The target is a DUF4240 domain-containing protein: MNTHQFWQLIEAARHQAPDPDDGGDVVRRATSRLAAHPAEEIVATEQVLWDLMADSYGDPLWAAAYVINGGCSDDGFDYFRGWLIAQGREAFERVTADPDALAELPVVRTAAAVGSPLECEEMLTVAWDAHFIATGAPSLTMPPPSGTPSRTPTGTSGSTIAVKWRGGCPA

The starting binder is a nanobody: QVQLQESGGGLVQAGGSLRLSCAASGNLKSFPRPGWYRQAPGKEREFVAGITLDFTLSADSVKGRFTISRDNAKNTVYLQMNSLKPEDTAVYYCAAAEGYRSAEYWGQGTQVTVSS

This is the structural model for those sequences.
Amino acid sequence: MNTHQFWQLIEAARHQAPDPDDGGDVVRRATSRLAAHPAEEIVATEQVLWDLMADSYGDPLWAAAYVINGGCSDDGFDYFRGWLIAQGREAFERVTADPDALAELPVVRTAAAVGSPLECEEMLTVAWDAHFIATGAPSLTMPPPSGTPSRTPTGTSGSTIAVKWRGGCPA
Amino acid sequence: QVQLQESGGGLVQAGGSLRLSCAASGNLKSFPRPGWYRQAPGKEREFVAGITLDFTLSADSVKGRFTISRDNAKNTVYLQMNSLKPEDTAVYYCAAAEGYRSAEYWGQGTQVTVSS
């Protein structure tokens, strides 16, 4: 599955979701739809996911996540970007280019007002969960795609570089 | 850090039932991809049953006899084992996995012995 097909999957999942602003509702539908694909396409989706995670990594967006969620660790920022992917291609690209666009989203204003963090950890495992469902795999973890190097130093899955946080707040 | 603790193992007659429990402690917030595995003497560890999101899976050898479930409020996962056979005799391990960090967590195991 390529990046374009992945966004089509997410948009279909959003249309099916009871609450498309809830990352959990979206990812449950996306996982079910992805699990209907051949196993090799599911495995290829892992690379697409981590490319999107890398594309959305940046201090301005991390600072926005920190403000919205009332604090944001390394893991919290991963989960926030998982939620952002669940919002679909248009929102993802707009917010990644300009984090101030988050203020235009009603779901962000609601979450900030009630103190409910915007996080979707399950998006980070969408390919693993789909692969488990499709194959009944005996492994706890999906094997990484052959020959794929680690993408980021932020502690995302498959990193070969440990990056210690140097202290202080983003931005 | 994360600790998984199995309980409920023991000796049971063939055709009987047991319920295994696995409680998670530490900073494992939502018990990701909980599963049960077993290892019989002289055999490799094999998958028994698992949960991902709200989907459940079980090995063909136990399908219809074993049921996995979870209680998120107690951070606990269960394996209900019915219609037990002598070939179900094994050490049963509880496990969880965080795929994005390639992290696996394993319990110490609990012995299940099914006598004929």

The nanobody starts on a helical surface, where the target's acidic E122 and D129 sit near hydrophobic F132 and I133, followed by a loop carrying P138 and L140. Both the binding loops (CDRs) and the framework take part. Numbering is sequential along each chain, rather than by antibody convention.

All structures and binding effects here are computed, not measured in a lab. Each mutant is built on the template, meaning the best design so far.

## Mutant 1

Carrying L53→R + Y100→R + R101→G, the nanobody is predicted to bind more weakly than the template. In the template, Y100 lies against target W50, Y79, L124 and T125, and R101 forms a salt bridge with target D75. Losing these CDR3 contacts may hurt, but the mutant has no reliable pose to check.

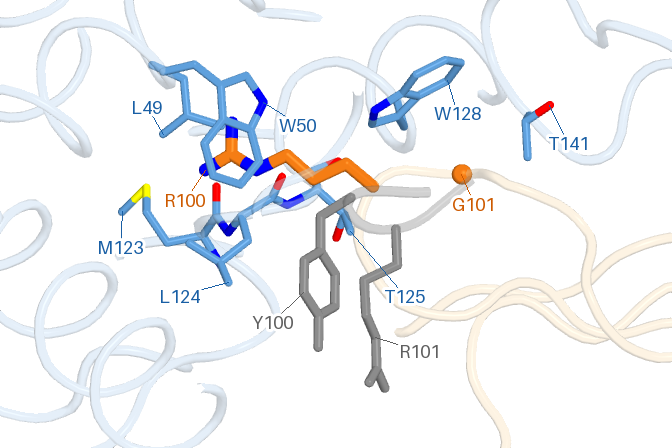
Y100→R + R101→G overlaid on the template's pose near target W50 and W128, with old side chains gray, new ones orange and target residues blue. Each close-up shows one of several predicted models, with close polar atoms joined by dashes; the text follows the consensus of the predictions, so the two can differ.

## Mutant 2

The T52→W + D54→R + G99→T mutant is one to drop: predicted binding is worse. Of the replaced residues, only T52 is closely engaged, hydrogen-bonding to target D129 beside F132 and I133. Tryptophan may be too bulky there, though the complex is too uncertain to tell.

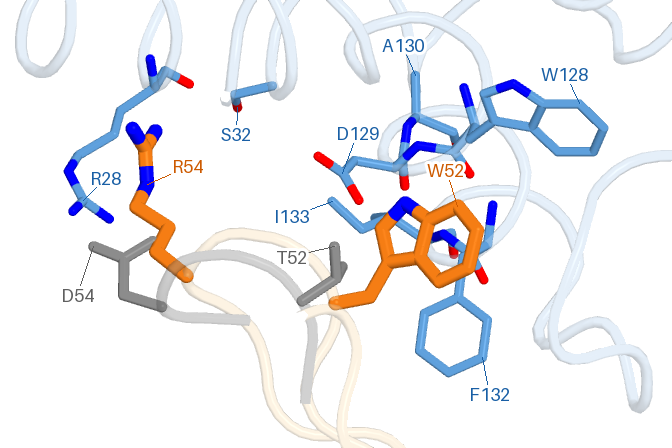
T52→W + D54→R overlaid on the template's pose near target R28, D129 and I133.

## Mutant 3

If the binder undergoes G50→Y + R101→V, its complex is expected to form less readily. No convincing pose emerges. Tyrosine could crowd target F132, which G50 in CDR2 only grazes, and valine cannot keep the salt bridge to target D75.

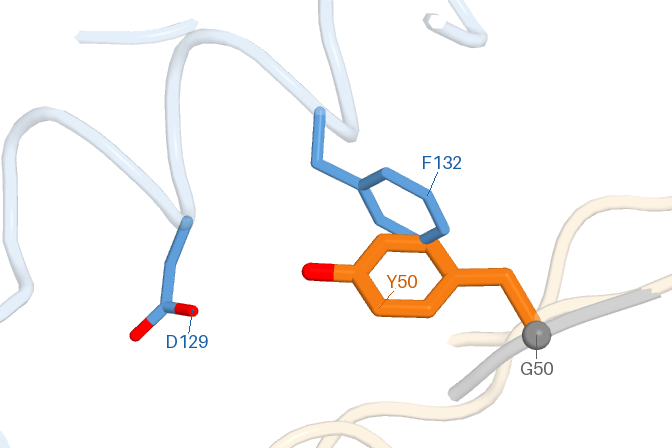
G50→Y overlaid on the template's pose near target D129 and F132.

## Mutant 4

With D54→E + L57→Y + A97→G, the nanobody is modelled as a weaker binder. The template rests L57 on target F132 and A97 on target L140. Enlarging one and removing the other's side chain might spoil that fit, but the mutant's placement is unresolved.

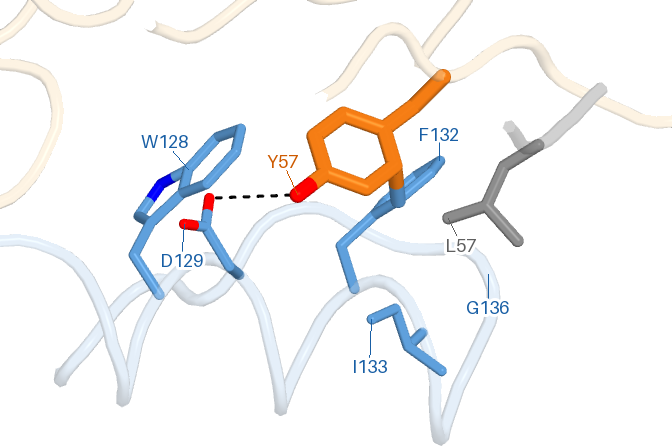
L57→Y near target F132 and I133.

## Mutant 5

The L53→R + F55→G + E104→A mutant is out, with poorer computed binding. Glycine removes the ring that covers target S32 and I133, and alanine shortens a side chain that reaches target L140. Lost packing is a plausible cause, with no dependable structure to confirm it.

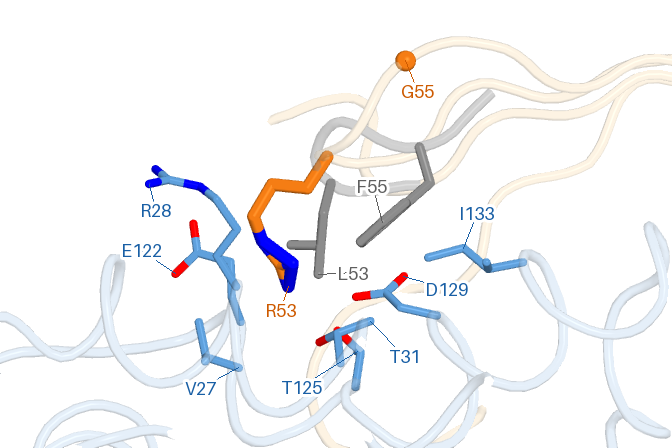
L53→R + F55→G near target T31, E122 and I133.

## Mutant 6

If the binder takes on P34→M + D54→L + Y100→R, the complex is predicted to form far more readily, making this the new template. In CDR2, D54 only brushes target R28, whereas L54 nestles against target V27, T31, E122 and W165 and makes a backbone hydrogen bond with R166. Leucine is easier to bury than a charged aspartate, which may explain the gain, although no mutation is tested alone.

Binder M34 just reaches target L140, and R100 keeps only the W50 contact of the old tyrosine. The pose shifts, bringing framework Y37 to the backbone of target A137, while R33 and T52 give up their polar bonds to target D129.

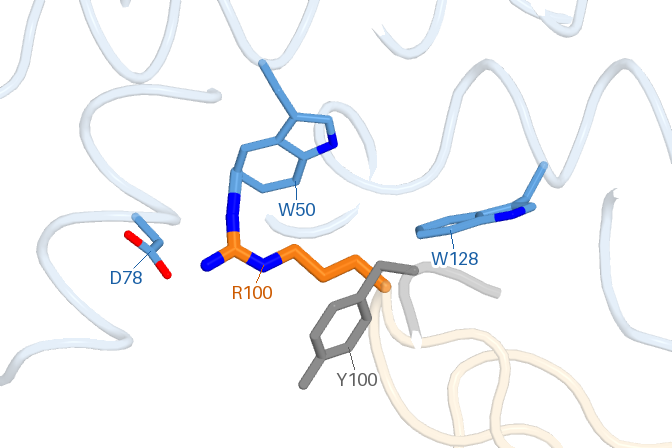
Y100→R near target W50, D78 and W128, with the earlier binder overlaid on the mutant's pose.

## Mutant 7

Carrying L54→E + F55→L + S58→Y, the nanobody is expected to bind less well. E54 gains a salt bridge to target R28 but sits near the like charge of E122, which may outweigh it. L55 also lacks the phenylalanine's contacts with target D129 and F132, while position 58 keeps its backbone bond.

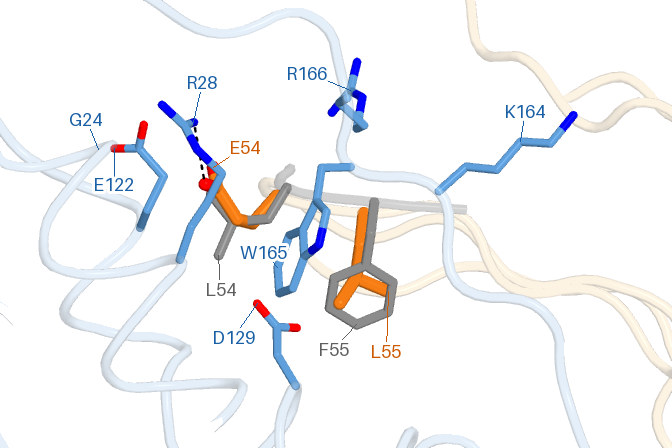
L54→E + F55→L near target R28, E122 and W165.

## Mutant 8

The L53→R + R101→G mutant is a keeper: it is predicted to bind better and becomes the template. L53 lies against the target's acidic E121 and E122, and arginine preserves that packing while adding a salt bridge to E121. Position 101 hardly meets target W128 either way.

Both mutations appear in mutant 1, so context seems to matter. By now the pose has moved, and R101 has no salt bridge to lose.

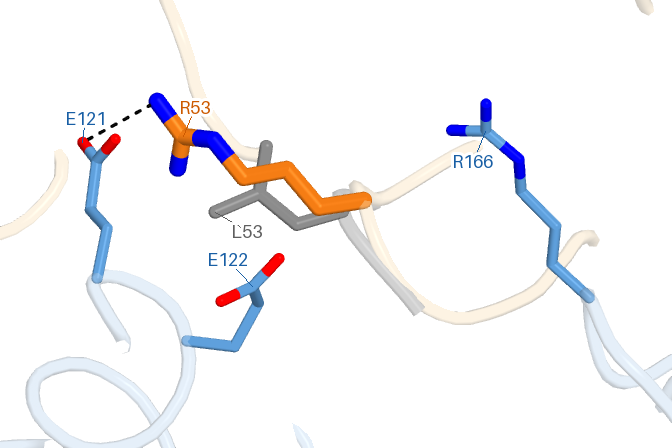
L53→R near target E121, E122 and R166.

## Mutant 9

If the binder undergoes M34→Y + F55→W + A103→E, the modelled complex forms far less readily. W55 reaches target R28, T31 and K164 but leaves D129 and F132, so the larger ring may fit awkwardly. Positions 34 and 103 stay marginal and new contacts appear elsewhere, leaving the size of the loss unexplained.

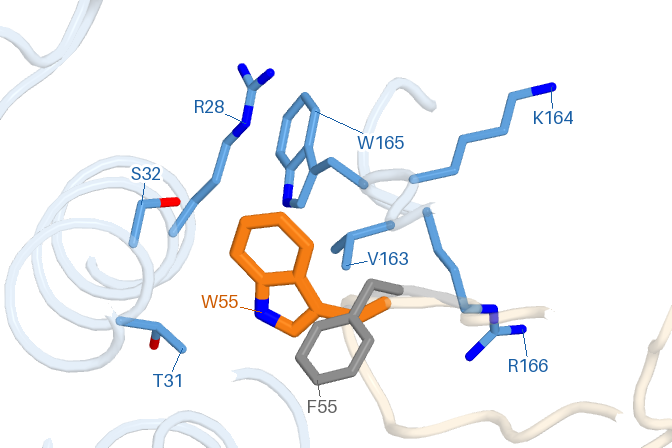
F55→W near target R28, T31 and W165.

## Mutant 10

Carrying P32→S + F55→L + L57→T, the nanobody is predicted to bind more strongly, and it replaces the template. The pose shifts, and both smaller CDR2 residues leave target F132 and V163. L55 settles among target R28, T31, S32 and I133, with T57 also on I133. The binder's new serine only skims target D129.

F55→L is also part of mutant 7, so any benefit from it probably depends on its neighbours.

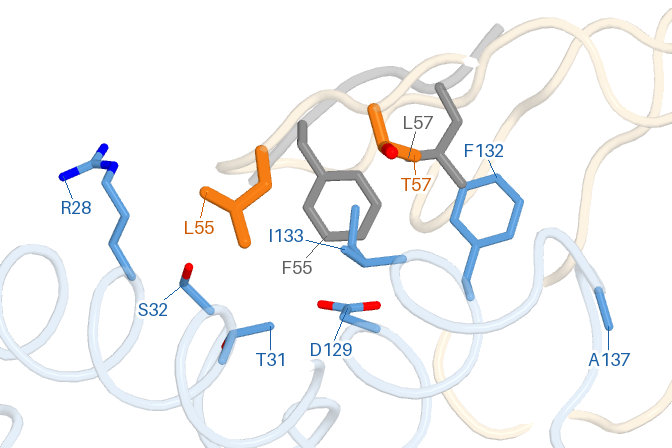
F55→L + L57→T near target R28, T31, S32 and I133.

## Mutant 11

The L28→I + I51→A + S102→P + A103→L mutant is kept as the template, with better computed binding. The pose adjusts and CDR3 engages more fully. P102 presses on target W128 and S139, which serine scarcely reaches. L103 meets target F132 and P138 and forms a backbone hydrogen bond with P138, where alanine has no lasting contact.

Nonpolar side chains suit these exposed rings, making this pair the likelier cause, since binder positions 28 and 51 remain largely unengaged.

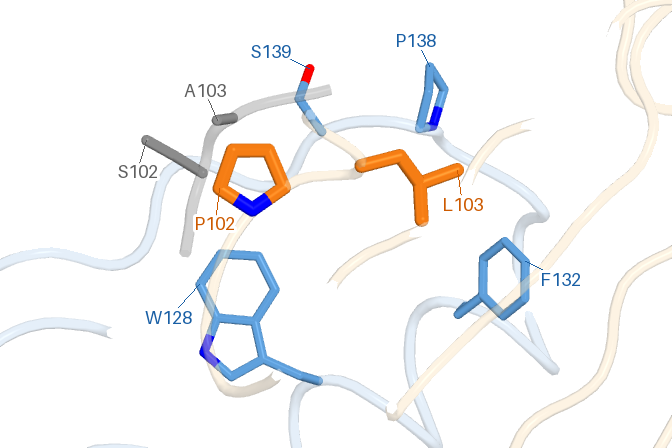
S102→P + A103→L near target W128, F132, P138 and S139.

## Mutant 12

If the binder acquires G35→L + G50→R, its complex is expected to form much less readily. Both glycines, in CDR1 and CDR2, lie at the edge of target F132. Side chains here may take the room that ring needs, though the mutant cannot be placed with confidence.

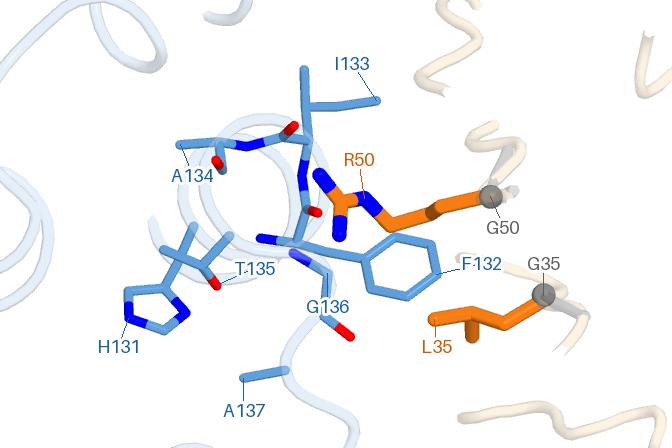
G35→L + G50→R overlaid on the template's pose near target F132 and I133.

## Mutant 13

With R33→S + T52→Y + P102→R, the nanobody is predicted to be a far weaker binder. R33 in CDR1 now pairs with target D129 and lies along W128 and F132, beyond a serine's reach. The other mutations put bulky groups at compact contact points. Without a trustworthy pose, any of them could be responsible.

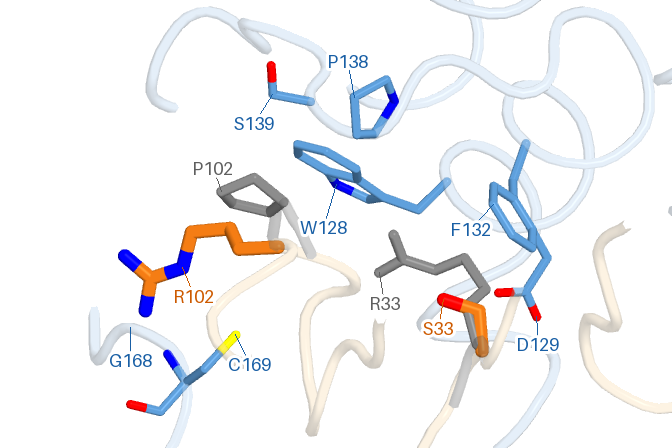
R33→S + P102→R overlaid on the template's pose near target W128, D129 and S139.

## Mutant 14

The R33→K + R53→W + L55→F + G101→D mutant is dropped, as modelled binding is far worse. K33 retains the salt bridge to target D129, and F55 has the same partners as leucine. W53 trades the salt bridge with target E121 for a hydrogen bond to T125.

As the pose shifts, L54 leaves target E122 and R100 leaves target W128. These losses may outweigh a new hydrogen bond from D101's backbone to W128.

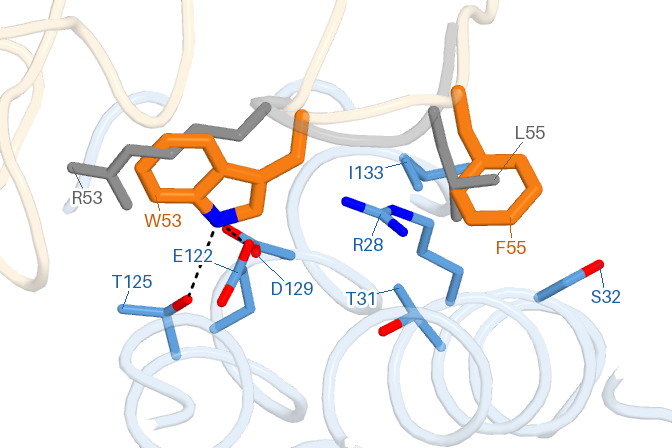
R53→W + L55→F near target R28, E122, T125 and I133.

## Mutant 15

If the binder undergoes K29→S + A51→I + T57→N + P102→E, the complex is predicted to form far less readily. E102 loses proline's contact with target W128 and brings a charge near that ring, the most visible liability. N57 adds a hydrogen bond to the backbone of target I133, and positions 29 and 51 change little.

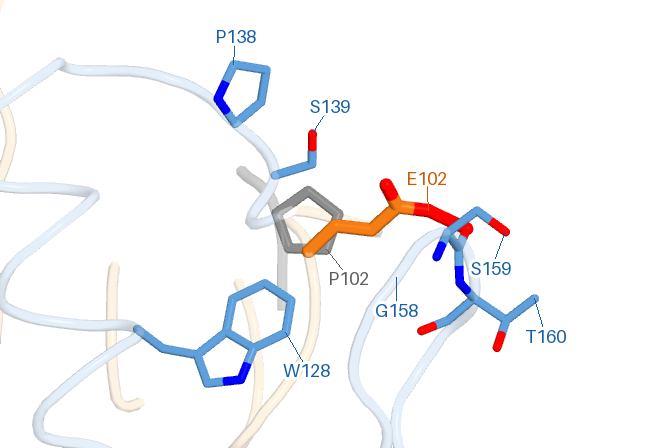
P102→E near target W128, P138 and S139.

## Mutant 16

Carrying T52→V + R53→M + L55→F + L103→Y, the nanobody is expected to bind much more weakly. Methionine cannot form the salt bridge to target E121, valine removes a hydroxyl beside target D129, and rings replace leucines that already fit. The pose is too uncertain to separate these effects.

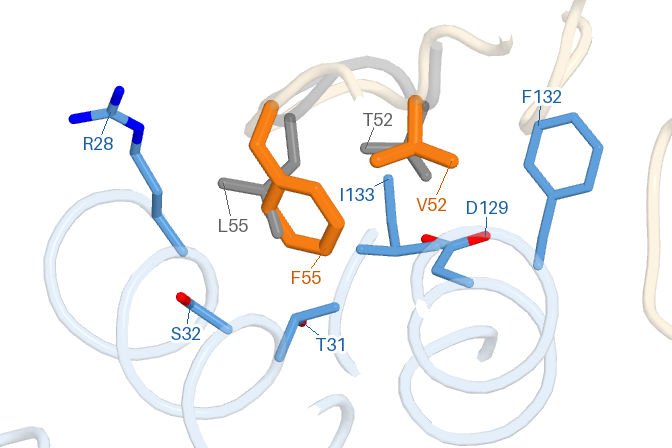
T52→V + L55→F overlaid on the template's pose near target T31, D129 and I133.

## Mutant 17

The R33→I + Y105→L mutant is discarded, with far worse predicted binding. I33 still touches target F132 but loses W128 and the salt bridge to D129. Binder P102 also comes away from target W128 and S139, and Y37 from P138. Position 105 has no stable contact in either form, so the missing arginine is the likelier cause.

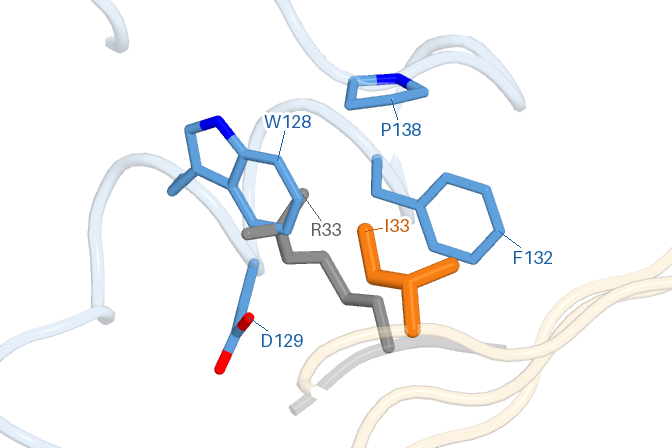
R33→I near target W128, D129, F132 and P138.

## What the target wants

The best design is mutant 11, which includes the mutations of mutants 6, 8 and 10 and is predicted to bind far better than the start, with a confidently modelled interface.

Its sequence is: QVQLQESGGGLVQAGGSLRLSCAASGNIKSFSRMGWYRQAPGKEREFVAGATRLLTTSADSVKGRFTISRDNAKNTVYLQMNSLKPEDTAVYYCAAAEGRGPLEYWGQGTQVTVSS

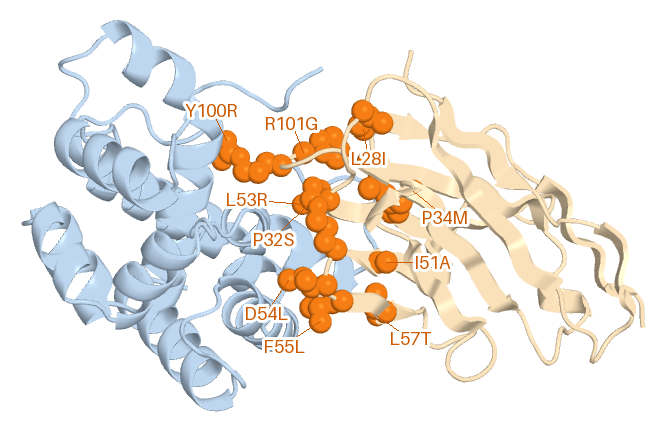
The whole final complex, with the target pale blue, the binder pale orange and side chains that differ from the start as orange spheres.

The predictions favor arginines facing the target's acids: binder R33 at D129, R53 at E121 and R100 at E46. R33 and R100 also lie along aromatic rings, so their length probably counts as well as their charge.

Around these, the favored side chains are modest in size. In CDR2, L54 and L55 cover the surface around target R28, while T52 and T57 meet target I133. In CDR3, P102 rests on target W128, and L103 on F132 and P138. Framework aromatics Y37, F47 and W106 complete the interface from target F132 to P138.

The predictions disfavor bulky replacements for binder G35, G50 and T52, acidic residues at 54 or 102, and short, uncharged residues at 33. In the final pose, mutants that trade R53 away and restore a ring at 55 also fare badly. Every mutant combines several mutations, so each of these preferences is an inference, and it can change when the pose does.